Side-chain swaps in a nanobody against an RNA phosphodiesterase

The target was the RNA 2',3'-cyclic phosphodiesterase of Aquifex aeolicus. Its binding site lay mostly across strands and loops, where arginines and lysines mixed with hydrophobic side chains. None of the binders described here was made or tested, and all structures and binding effects are predictions.

Target sequence: MKVVRAFVGFFTSKSINEVAERIKKEVDLKIMGKWVEPQNVHMTLQFLGDITEAQAIEVIKNLQEISKKNIPFRIKYKGLGVFPDVKRPRVLWIGVSEGANKLTNLAKEVARLNAKKGIIPKNSKNFVPHVTICRIKSYDRKTLNELLRKYRTVEFGEDEVNKIALISSTLTSVGPIYTVVEEFYLGG

Starting nanobody: QVQLVESGGGMVQPGGSLRLSCAASGFTFSYYDMSWVRRAPGKGPEWVSTIDSSGDWTYYADSVKGRFTISRDNAKNTLYLQMNSLKPEDTALYYCARDLGEYGYGTEFDHWGQGTQVTVSS

Numbering is sequential along each chain and follows no antibody scheme. At the start, the binder's first recognition loop, CDR1, gathered Thr28, Tyr31 and Tyr32 around target Asp50. CDR2 lay against target Lys34 and Lys137. CDR3 set aromatic rings on target Phe47, Phe83 and Phe127, and acidic side chains on target Arg88 and Arg90. Each variant was built on the working design, meaning the best so far, and compared with it.

After Y105W, the binder showed about the same predicted affinity as the starting design. The larger CDR3 ring kept most of tyrosine's partners, including target Phe83 and Phe127, and exchanged target His130 for Asn123. Binder Tyr59 lost a hydrogen bond to the target backbone. The gains and losses apparently balanced, and the swap was not kept.

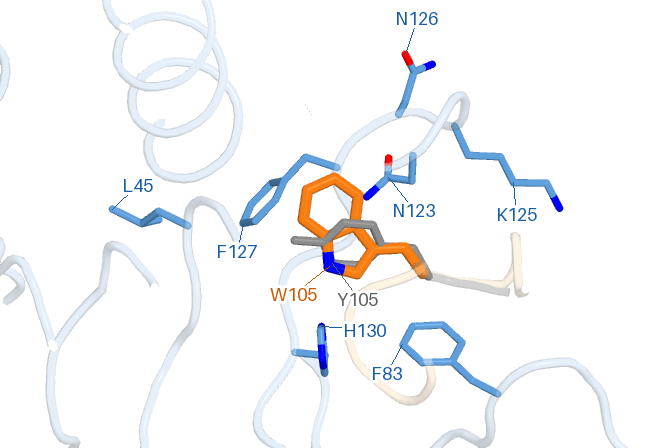
Y105W, with the old side chain in gray, the new one in orange, and target residues including Phe83, Asn123 and Phe127 in blue. The close-ups each come from a single predicted structure, whose polar contacts are dashed; the text follows the consensus of the predictions, so the two can differ.

What G101A/Y105W/E108D did to predicted binding was probably to weaken it. In CDR3, Ala101 gained packing on target Pro84, but the shorter Asp108 gave up that proline and the salt bridge to target Arg90, keeping only Arg88. Binder Trp105 moved toward target Gln46 and Phe47. No single swap could be blamed, and all three were set aside.

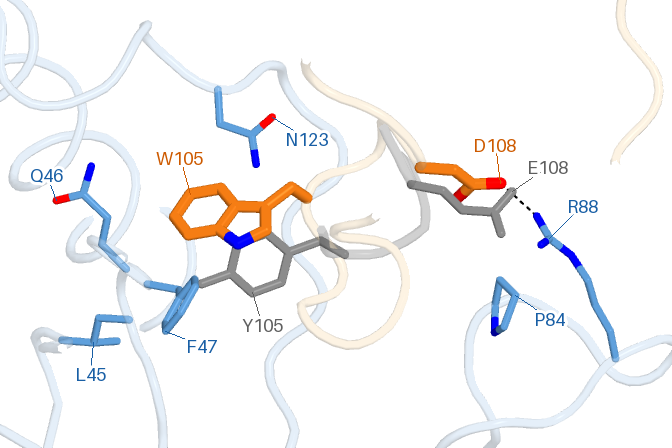
Y105W and E108D near target Gln46, Phe47 and Arg88, with the old binder laid onto the new pose.

With G101A alone, the binder was expected to bind slightly more tightly. Glycine had only grazed target Arg90, whereas alanine's methyl group rested on target Pro84, a small nonpolar contact that plausibly helped. Binder Glu102 and Tyr103 also traded some packing for polar contacts with target Arg5. This became the working design.

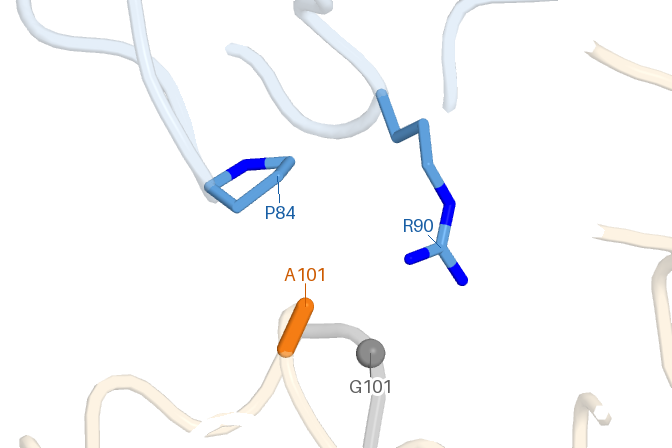
G101A beside target Pro84 and Arg90, with the old binder laid onto the new pose.

The binder bearing Y31Q/W57I/G104Y was predicted to stick less well than the working design. In CDR1, Gln31 left target Arg5 and Asp50 for Thr170 and Leu171. In CDR2, Ile57 reached only target Lys137, where tryptophan had also covered Gly33, Lys34 and Ile136. Binder Tyr104 found packing around target Phe47 but lost glycine's backbone hydrogen bond with target Val128. Any of these losses could have mattered, and the variant was dropped.

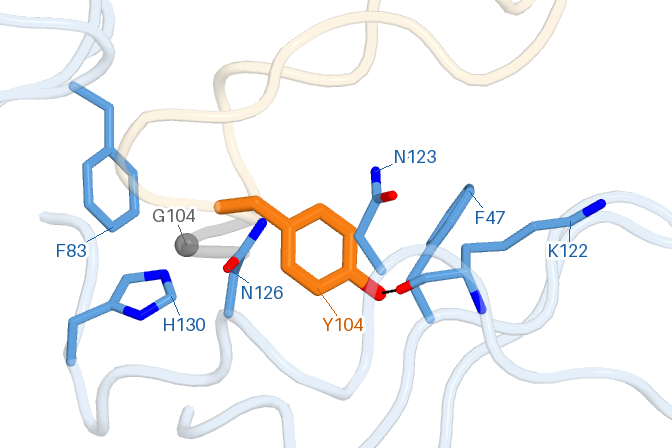
G104Y among target Phe47, Lys122 and Asn123.

The predicted effect of W57Y/L100Q/Y105W/E108D on affinity was beneficial. Binder Tyr57 preserved broad aromatic packing and added a hydrogen bond to the backbone of target Lys34. Binder Trp105 lay against target Phe127 and the helix residues Ala107, Lys108 and Ala111, and hydrogen-bonded to the backbone of target Leu45. An indole can offer both a broad surface and a hydrogen-bond donor. Binder Gln100, like leucine, scarcely met target Phe47, while binder Asp108 kept target Arg88 but lost Pro84. All four swaps were carried forward, although their contributions could not be separated.

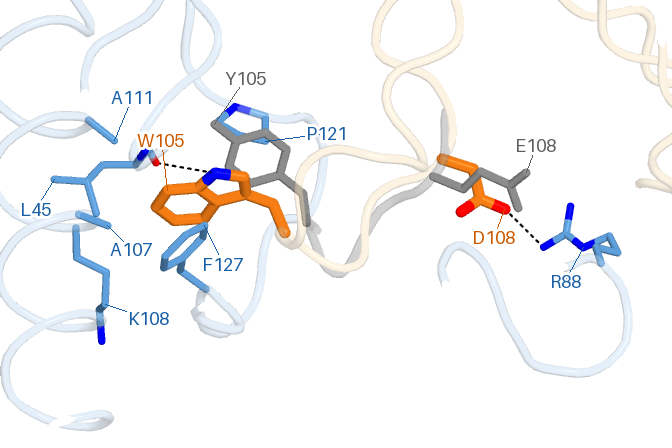
Y105W and E108D with target Leu45, Arg88, Ala107, Lys108, Ala111 and Phe127.

Y59W/Q100M was predicted to bind far more loosely than the working design. In CDR2, Trp59 still leaned on target Arg90 but lost tyrosine's hydrogen bond to the backbone of target Ile136. Binder Met100 gained packing on target Phe47. The pose shifted, and CDR1 lost packing on target Asp50 and Val4, perhaps because the bulkier ring fitted poorly. Neither swap was kept.

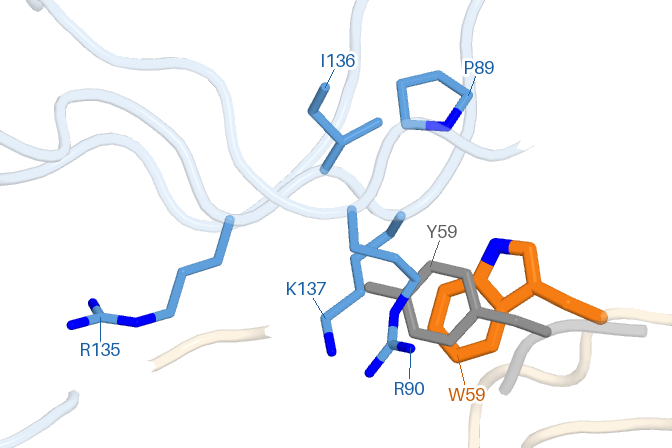
Y59W near target Arg90, Ile136 and Lys137.

After F27R/Q100M, the binder showed a loss in predicted affinity. In CDR1, Phe27 had only brushed target Asp50, and arginine only brushed target Met1. Binder Met100 again met target Phe47. However, binder Thr28 lost its backbone hydrogen bond to target Asp50, suggesting that the neighboring phenylalanine had helped shape the loop. The working design stood.

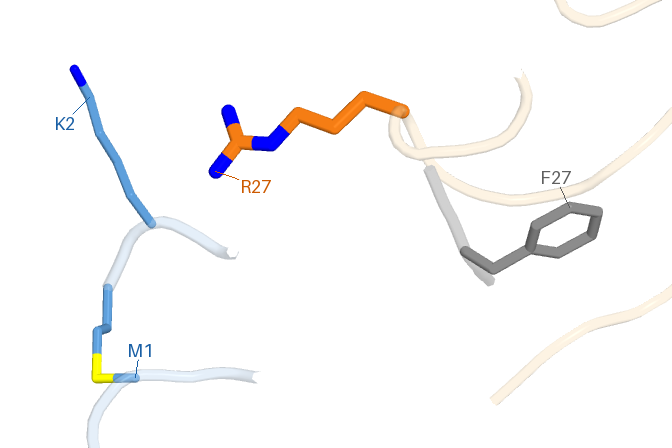
F27R near target Met1 and Lys2, with the old binder laid onto the new pose.

What S30V/A101L did to modelled binding was weaken it greatly. Val30 in CDR1, like serine, made little contact with target Leu171. Binder Leu101 touched more than alanine had, adding target Phe83 and Arg90 to Pro84, but the pose shifted and CDR1 lost packing on target Val4, Phe47 and Asp50. Leucine may have been too large for a space that suited a methyl group. The variant was discarded.

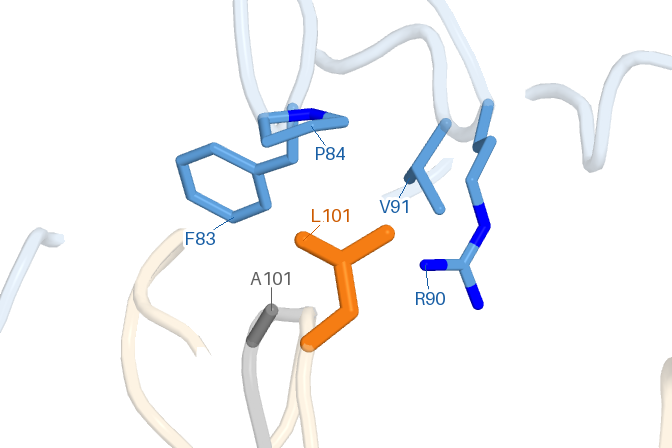
A101L among target Phe83, Pro84, Arg90 and Val91.

With F109Y, the binder was expected to bind slightly more tightly. This CDR3 phenylalanine had no lasting target contact, and tyrosine just reached target Arg88. A hydroxyl may suit that polar neighborhood, but so faint a contact hardly explained the gain. The swap joined the working design.

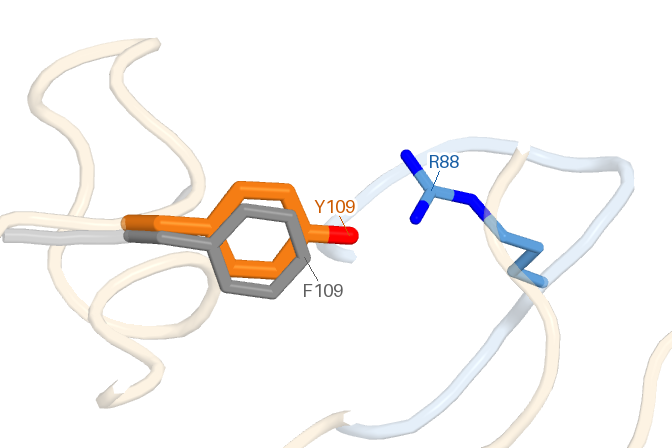
F109Y beside target Arg88.

The binder bearing S53P/D56E/Q100M was predicted to stick about as well as the working design. In CDR2, Pro53 gained packing on target Leu171, and the longer Glu56 turned a glancing contact with target Lys137 into a salt bridge. Binder Met100 rested on target Phe47. These additions brought no net benefit and were not kept. Methionine's presence here did suggest that Y59W and F27R had driven the earlier losses.

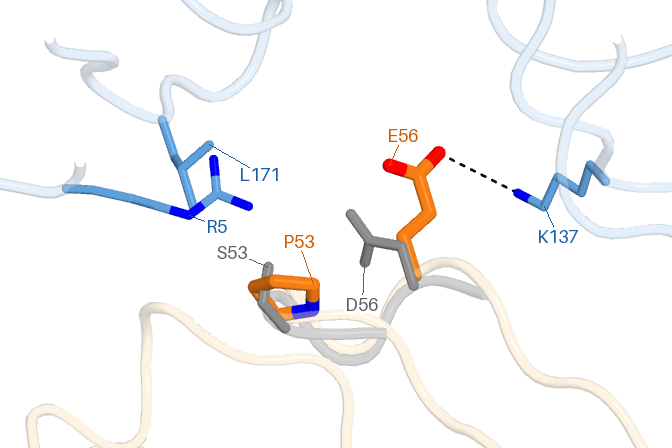
S53P and D56E with target Arg5, Lys137 and Leu171.

Essentially no effect on affinity was expected from Q100M/Y109F/H111Y. In CDR3, Met100 and Tyr111 made firmer contact with target Phe47 and Pro121, respectively, while the return to Phe109 removed the light touch on target Arg88. Small gains may have offset a small loss, and the working design was unchanged.

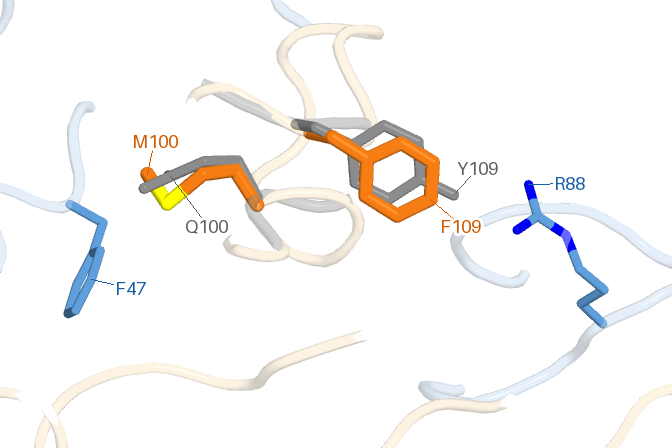
Q100M and Y109F with target Phe47 and Arg88.

Q100I/Y109F was predicted to bind more loosely than the working design. Neither new side chain held a target contact. Binder Tyr32 lost packing on target Asp50, as did binder Glu102 on target Val91, despite gains elsewhere in CDR3. Isoleucine branches close to the backbone and may have disturbed the loop, adding to the cost of losing Tyr109. The pair was dropped.

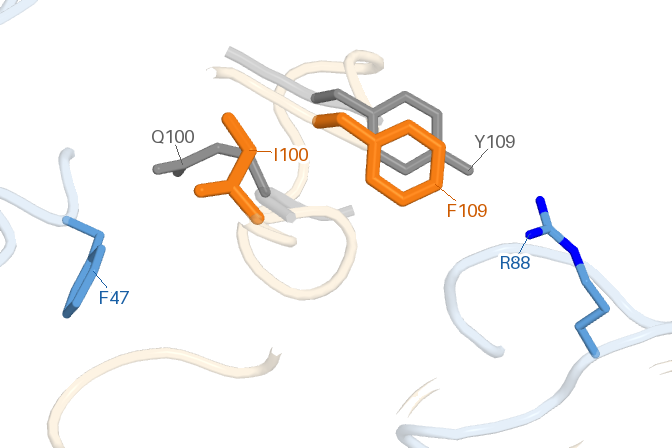
Q100I and Y109F with target Phe47 and Arg88.

After S53P/Q100M/Y109F, predicted affinity was roughly level with the working design. Binder Pro53 and Met100 again settled against target Leu171 and Phe47, while binder Phe109 fell short of target Arg88. The extra packing seemed at most to compensate for the reversion, and nothing was carried forward.

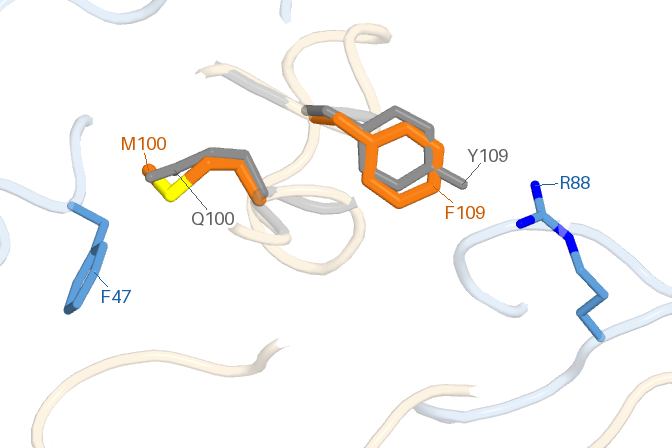
Q100M and Y109F near target Phe47 and Arg88.

What T50D/Q100M/Y109F did to computed binding was weaken it sharply. In CDR2, Thr50 had both hydrogen-bonded to and packed against target Arg90. Aspartate instead formed salt bridges with target Arg88 and Arg90, but in a different pose, where binder Met100 and, faintly, Phe109 also reached target Lys122. Those two swaps had been tolerated together before, making T50D the likeliest cause. Another acid may have upset the existing network around target Arg90. The variant was rejected.

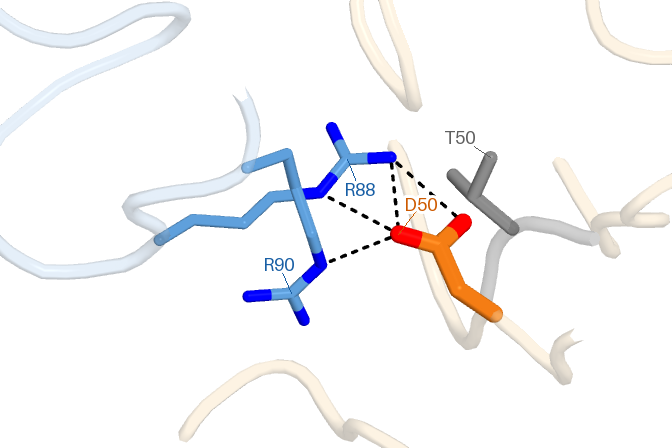
T50D beside target Arg88 and Arg90.

The best design overall carried W57Y/L100Q/G101A/Y105W/E108D/F109Y. It was predicted to bind far better than the starting nanobody, with a confidently modelled interface.

Final nanobody: QVQLVESGGGMVQPGGSLRLSCAASGFTFSYYDMSWVRRAPGKGPEWVSTIDSSGDYTYYADSVKGRFTISRDNAKNTLYLQMNSLKPEDTALYYCARDQAEYGWGTDYDHWGQGTQVTVSS

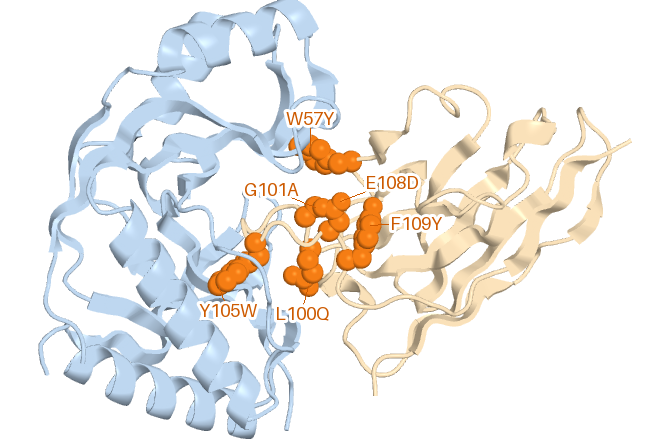
The whole final complex, with the target in pale blue, the binder in pale orange, and side chains that differ from the start as orange spheres.

The predictions favored a binder that met the target's arginines with well-placed acids: binder Asp33, Asp99 and Glu102 around target Arg90, with Asp33 and Glu102 also reaching target Arg135, and binder Asp108 on target Arg88. Beside them, they favored a neutral threonine at binder position 50 and tyrosines at 57 and 59, which combined packing with hydrogen bonds to the target backbone. Binder Thr28, Tyr31 and Tyr32 held target Asp50, and several variants predicted to be weaker eroded that grip.

In CDR3, the favored arrangement had a small Ala101 on target Pro84, Tyr103 on target Phe47, Gly104 paired with the backbone of target Val128, and a slight preference for Tyr109. Binder Trp105 reached the target helix in the improved combination but gave no gain alone. Judging from combined swaps, the changes to avoid were extra bulk at binder positions 59 and 101, charge at 27 and 50, and isoleucine at 100. Added contacts were a poor trade whenever they came with a displaced pose.